Client: The target is a carrier domain-containing protein from Pseudomonas, possibly just one domain of it.

Target sequence: MPTTKETIIELIKKANVVADASSLRDNLKLIDQGIDSMDIFAIMIAIQDHYQIQIPDDDIERLQTVNDLVGYIDSKQS

Starting minibinder, 72 residues: NPPKGPEDALEQVMGVVKRLADAPGISADEMLELQQEIFRLMEEHPEYITPEMAEYAFRKFKRVVQEKLKAQ

Co-folded model of the target and the binder:
């Protein structure tokens, strides 16, 4: 079974916003890795659809890294 | 049709936002395709799409997407 991180990486690939999502550093801000705010929102679309959740705008603004996304999803899935 | 100036360029971008707003049962894949269309229009016409217009269009697009996802 894929980990939450593996699933998040696949969703980033689905959003088609970066050439190699597997190369993303999970502790660095997405915006500091060449992913702008529109790209980040595309990732949020893919995540919300996959997990069938709604992420409030305030939470989206605080979800800055892959680690942030993984932790958020893990908190919602328990 | 290529845009004829800045007002037409914004109208074409906001037309994509309207297509999203008017699309019942739109899938996440289709929403992502519409975002790519907006992105392409902005990249193809930098002479007509200012950063302020891009920010405006993105804000409206984001609002509509969240409303669609909430309705699901």
């Amino acid at each position: 079974m894929p980990t939450t991180k593996e699933t998040i990486i696949e969703l980033i690939k689905k959003a088609n916003v970066v050439a190699d999502a597997s190369s993303l550093r999970d502790n660095l801000k997405l915006i500091d890795q060449g992913i702008d705010s529109m790209d980040i929102f595309a990732i949020m679309i893919a995540i919300q659809d996959h997990y069938q959740i709604q992420i409030p705008d305030d939470d989206i603004e605080r979800l800055q890294t892959v680690n942030d996304l993984v932790g958020y999803i893990d908190s919602k899935q328990s | 049709n290529p845009p004829k100036g800045p007002e037409d360029a914004l109208e074409q971008v906001m037309g994509v936002v309207k297509r999203l707003a008017d699309a019942p049962g739109i899938s996440a894949d289709e929403m992502l395709e519409l975002q790519q269309e907006i992105f392409r229009l902005m990249e193809e016409h930098p002479e007509y799409i200012t950063p302020e217009m891009a920010e405006y269009a993105f804000r409206k697009f984001k609002r509509v997407v969240q409303e669609k996802l909430k309705a699901q």

Where does it sit?

Consultant: The binder's second and third helices cover a mostly helical site. Target M38, F41, A42 and I45 form a hydrophobic patch, bordered by K14, D36, D39, Q48 and D49. All structures and binding outcomes here are computed rather than measured.

Client: How does the binder mutation A28H fare?

Consultant: A28H ranks far lower than the start. The alanine, in helix 2, rests against target D49, while the histidine candidate cannot be placed reliably. There may be too little room for a ring.

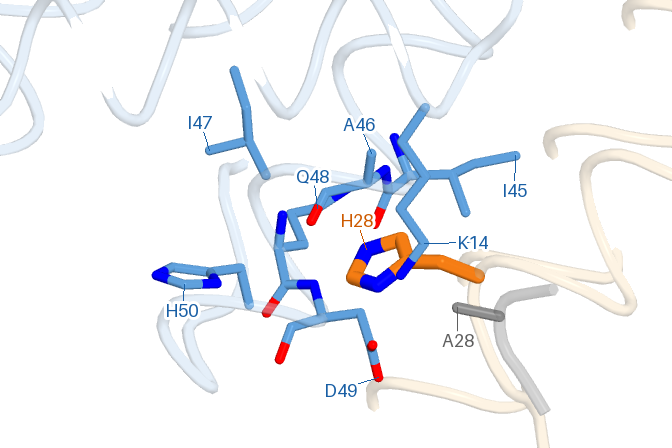
A28H on the earlier pose near target I45 and D49, with the old side chain gray, the new one orange and target residues blue. Dashes in these pictures mark polar contacts in a single prediction; only those that persist from model to model count as bonds in the text.

Client: What about Q66Y with L69Q, in helix 3?

Consultant: The pair is predicted to impair binding severely. Binder Q66 hydrogen-bonds to target Q48 and the I55 backbone, and binder L69 leans on Q48. With both replaced, no dependable arrangement emerges, and neither mutation can be blamed alone.

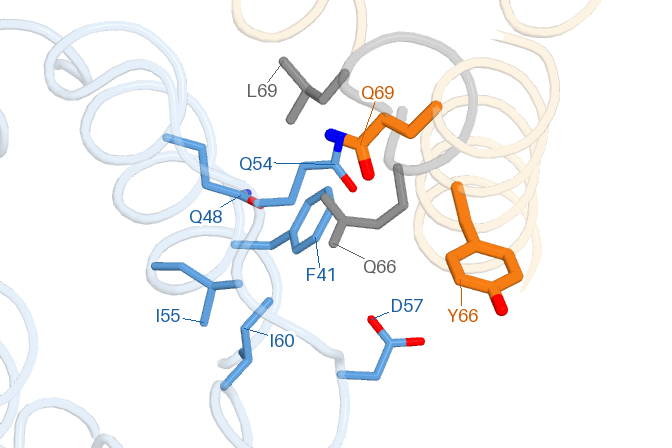
Q66Y and L69Q on the earlier pose, near target Q48, Q54 and I55.

Client: And Q35R, in helix 2?

Consultant: Predicted affinity decreases. The glutamine touches target M38 and A42 and hydrogen-bonds to the M38 backbone. Arginine leaves the placement uncertain, perhaps because a long, charged side chain suits this nonpolar surface poorly.

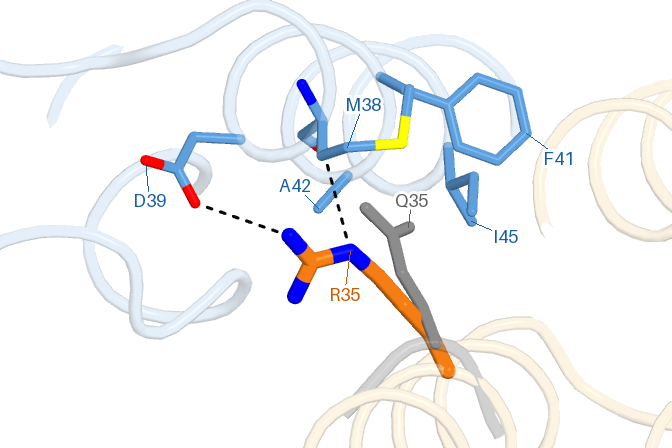
Q35R beside target M38, D39 and A42.

Client: What does L32R do?

Consultant: It is expected to reduce affinity sharply. Binder L32, in helix 2, nestles against target A42 and I45. The arginine candidate has no reliable pose, plausibly because burying a charge there is costly.

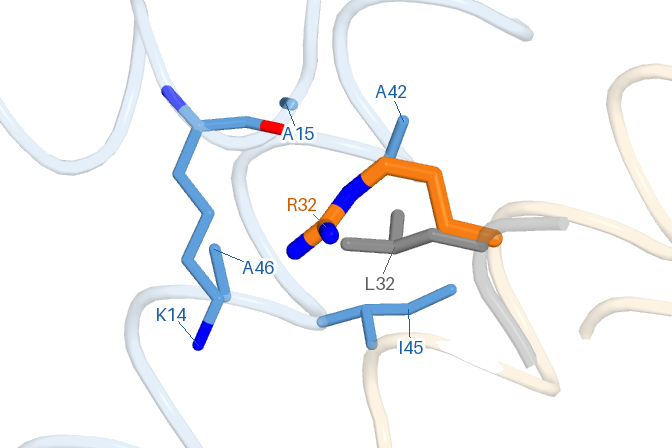
L32R on the earlier pose, facing target A42 and I45.

Client: How about Q35N with F39V?

Consultant: This candidate ranks far higher and replaces the start as the running best. Asparagine keeps the hydrogen bond to the target M38 backbone but gives up glutamine's packing against M38 and A42. Valine touches M38, as phenylalanine does. Smaller side chains may let helix 2 settle more comfortably, though their separate contributions are unknown.

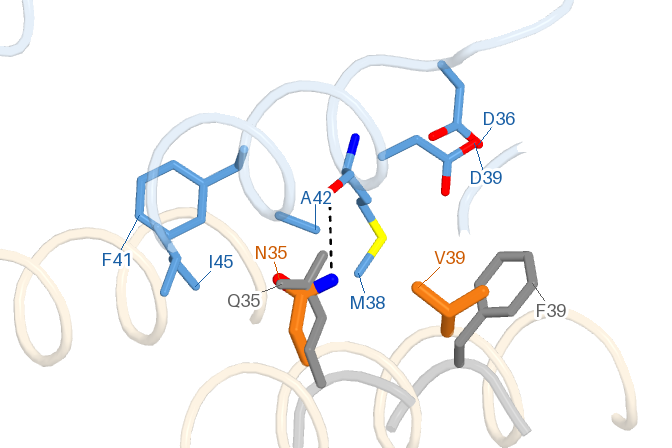
Q35N and F39V around target M38, D39 and A42.

Client: On that background, what about D29N?

Consultant: Predicted affinity decreases steeply. Binder D29, in helix 2, forms a salt bridge with target K14, and with asparagine the complex becomes uncertain. The two side chains are similar in shape, which suggests that the negative charge matters.

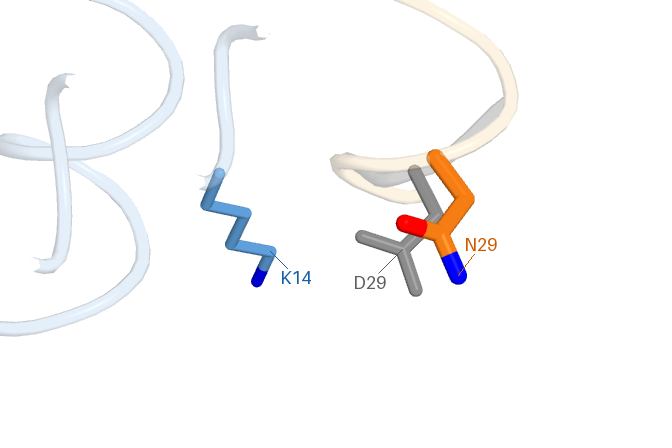
D29N on the earlier pose, opposite target K14.

Client: And I38A together with K70R?

Consultant: They are predicted to improve binding, and both join the running best. In helix 2, alanine only grazes target M38, where isoleucine packs against it. In helix 3, arginine skims target Q54, much like lysine. Binder N35 also loses its hydrogen bond to the target backbone, so the contacts do not explain the gain.

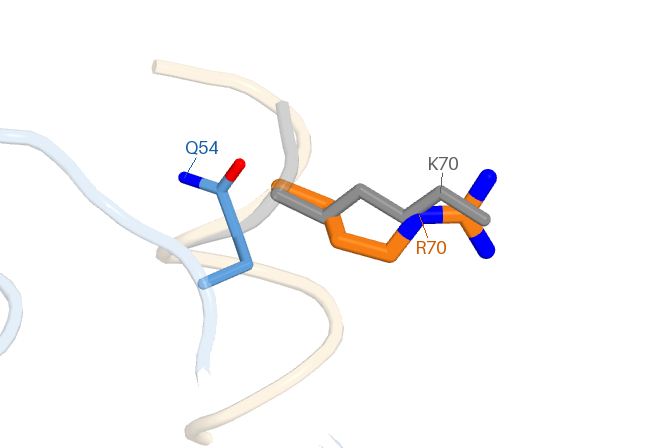
K70R next to target Q54.

Client: What happens with Q66I?

Consultant: It ranks far lower. The glutamine lies against target F41 while hydrogen-bonding to Q48 and the I55 backbone. Isoleucine's side chain cannot make those bonds, a likely reason that no convincing pose appears.

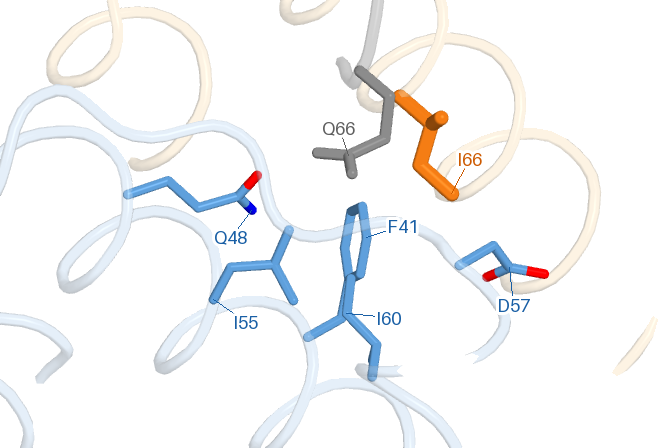
Q66I among target F41, Q48 and I55.

Client: How does V39K compare?

Consultant: V39K is expected to enhance affinity and is carried forward. Valine offers only contact with target M38. Lysine keeps that and adds salt bridges to target D36 and D39. Its hydrocarbon stem and charged tip appear to suit this boundary between nonpolar and acidic surfaces.

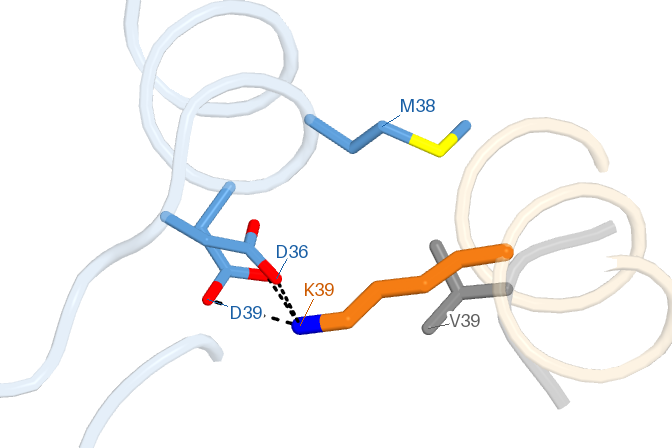
V39K with target D36, M38 and D39.

Client: And L69V?

Consultant: Predicted affinity is essentially unchanged, so the running best keeps leucine. Valine preserves the contact with target Q48 and also meets Q54. A somewhat shorter hydrophobic side chain seems sufficient here.

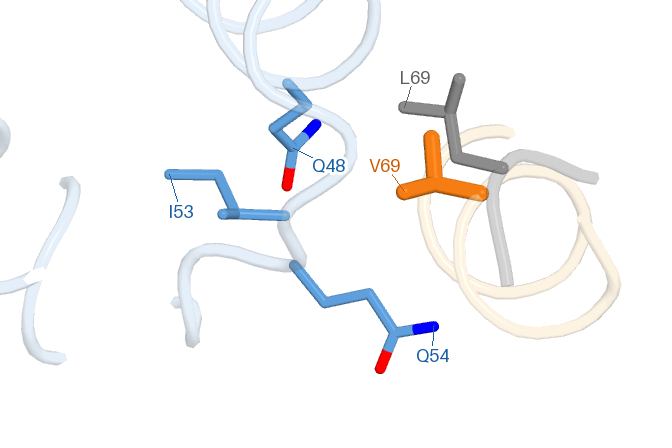
L69V beside target Q48 and Q54.

Client: What about N35Y with Q72N?

Consultant: That candidate ranks lower. Where asparagine makes only glancing contact, tyrosine presses on target M38 and A42 and hydrogen-bonds to the side chain and backbone of D39. However, binder K39 loses its D36 salt bridge and M38 packing, and binder M31 loses target I45. Q72N, in the binder's tail, drops a faint contact with target D49. The ring may displace its neighbors, but its effect is not isolated.

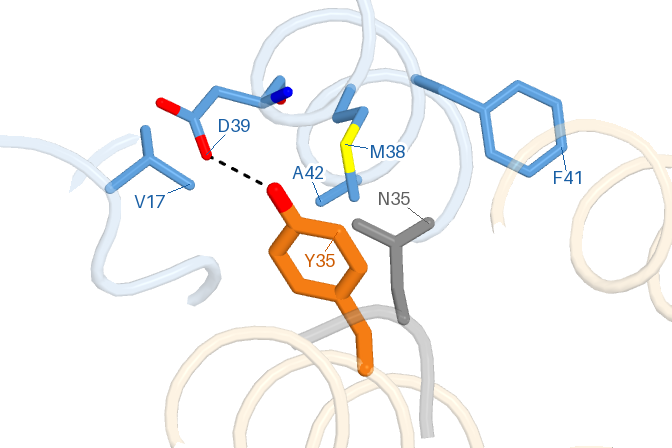
N35Y near target M38, D39 and A42.

Client: What does K39Y do?

Consultant: It is predicted to impair binding greatly. Tyrosine touches target M38 and D36 and hydrogen-bonds to D36, but lysine's salt bridges disappear. Binder E43 also ceases to sit near the like-charged D36, yet that relief apparently cannot make up for the missing positive charge.

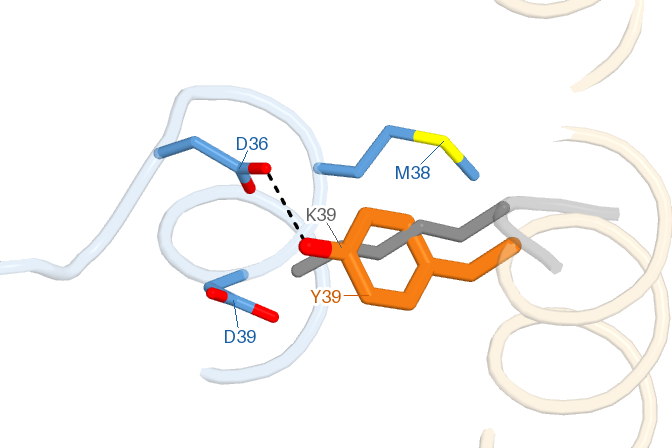
K39Y facing target D36, M38 and D39.

Client: And L32W with M42V, both in helix 2?

Consultant: Predicted affinity decreases sharply. In the running best, L32 fits among target K14, A15, A42 and I45, while binder M42 meets target M38. The candidate has no trustworthy placement. Tryptophan could overfill the space, or valine could fall short of M38.

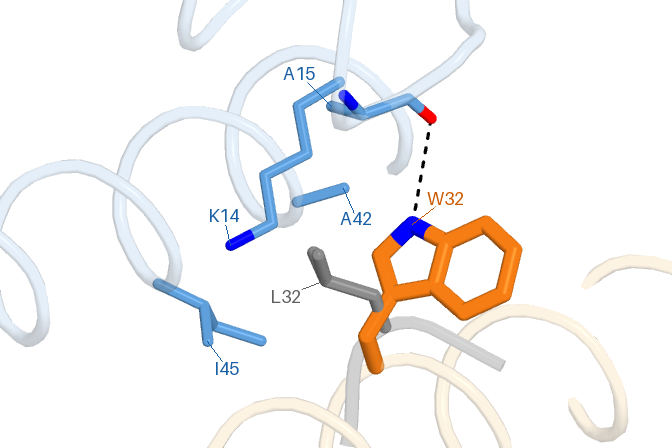
L32W among target K14, A15, A42 and I45.

Client: How do L32E and K39L fare together?

Consultant: They rank far lower, with no reliable pose. Glutamate brings a charge to leucine's nonpolar seat by target A42 and I45, and K39L removes the charge that pairs with target D36 and D39. Either could account for the drop.

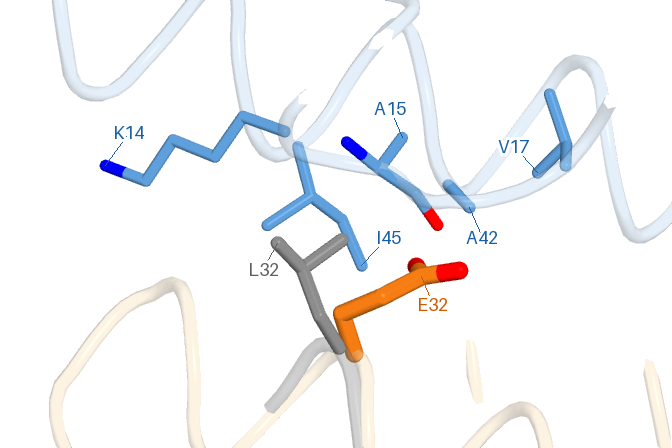
L32E on the earlier pose, near target A15, A42 and I45.

Client: What about L32I with E43R?

Consultant: The ranking is about level, and neither mutation is kept. Isoleucine retains target A15 and I45, trading K14 and A42 for A46. Further along helix 2, arginine turns a like-charge encounter with target D36 into a salt bridge. That looks favorable, but the pair shows no net gain.

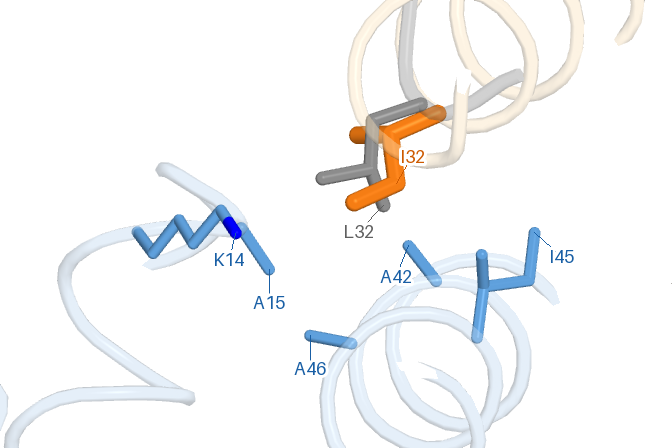
L32I beside target A15, I45 and A46.

Client: And D29E with L32E?

Consultant: Together they are expected to reduce affinity greatly. D29E keeps its charge but lengthens the side chain that pairs with target K14, while L32E again puts an acid by target A42 and I45. The pose is unresolved, and whether D29E alone is tolerated remains open.

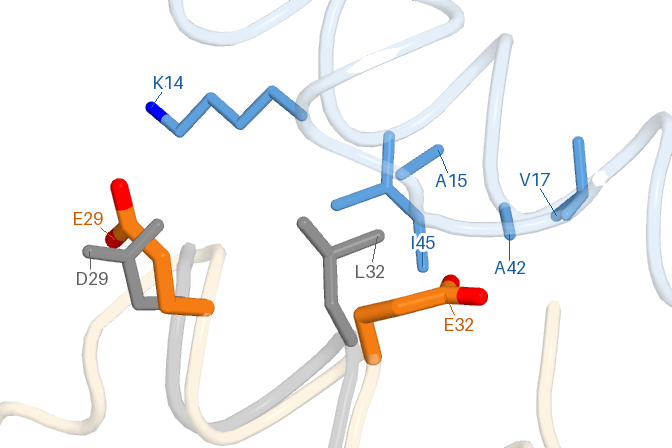
L32E and D29E on the earlier pose, with target K14, A42 and I45.

Client: What is the outcome for K39A with F61Q?

Consultant: This candidate ranks far lower. Alanine still touches target M38 but forfeits the salt bridges to D36 and D39. In helix 3, binder F61 lies against target F41, whereas glutamine finds no consistent partner. Target I45 also exchanges binder M31 for N35. Lost charge pairing and lost aromatic packing may both contribute.

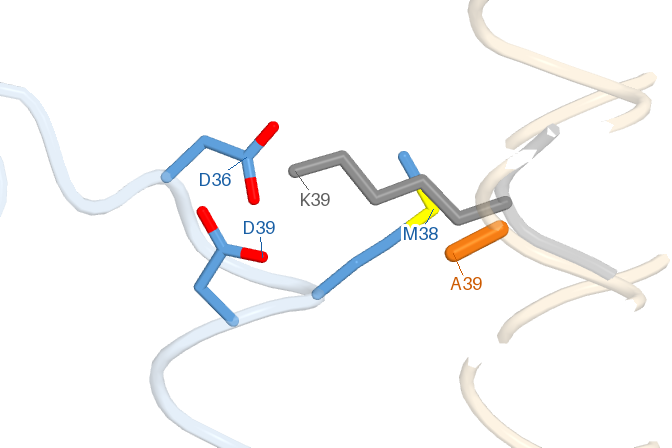
K39A near target D36, M38 and D39.

Client: How about L32M with Q72R?

Consultant: Predicted affinity holds roughly steady, so the running best stands. Methionine keeps leucine's contacts and adds target A46, consistent with a flexible nonpolar chain fitting here. Arginine converts a faint contact with target D49 into a salt bridge, which may be worth little at the end of the binder chain.

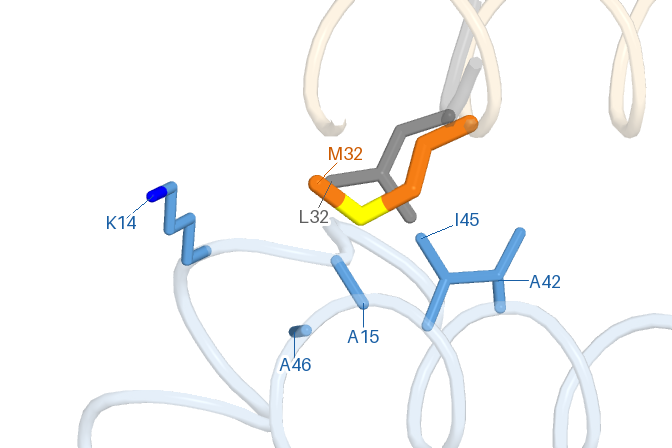
L32M among target A15, A42, I45 and A46.

Client: And L69A?

Consultant: L69A is predicted to impair binding severely. Leucine's packing against target Q48 gives way to a hydrogen bond from the alanine backbone to target Q54. Binder Q66 also loses its F41 contact and Q48 hydrogen bond. Since valine is tolerated, some nonpolar bulk here probably supports the neighboring interactions.

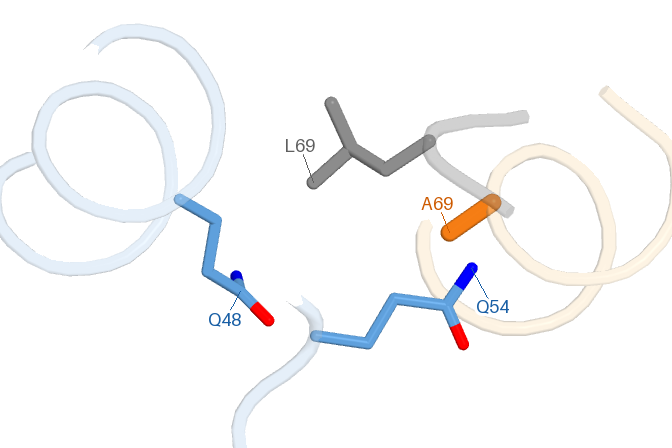
L69A beside target Q48 and Q54.

Client: Which design is best overall?

Consultant: The one carrying Q35N, I38A, F39K (by way of valine) and K70R. It ranks far higher than the start, and its interface is predicted with confidence.

Final sequence: NPPKGPEDALEQVMGVVKRLADAPGISADEMLELNQEAKRLMEEHPEYITPEMAEYAFRKFKRVVQEKLRAQ

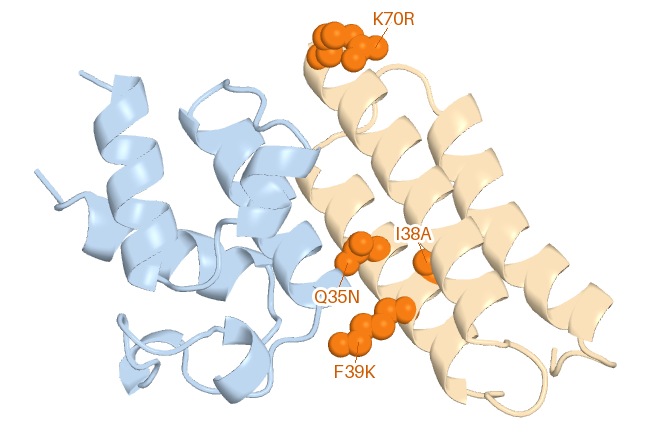
The final complex, with the target pale blue, the binder pale orange and side chains that differ from the start as orange spheres.

Client: So what does this target want from a binder?

Consultant: The predictions favor a hydrophobic center with matched polar partners around it. Binder position 32 suits a medium-sized nonpolar side chain, such as leucine, isoleucine or methionine. Binder M31, M42, F58, F61, K62 and V65 cover target M38, F41 and I45.

At the rim, they favor aspartate at binder position 29 for target K14, lysine at 39 for target D36 and D39, and glutamine at 66 for target Q48 and the I55 backbone, with leucine or valine at 69. Compact side chains appear to suit binder positions 28, 35 and 38, though the evidence for the latter two comes mostly from paired mutations.

They argue against charge and possibly large rings at 32, histidine at 28, neutralizing 29 or 39, removing the amide at 66, and trimming 69 to alanine. An added hydrogen bond or salt bridge does not guarantee higher predicted affinity, especially when existing contacts are lost.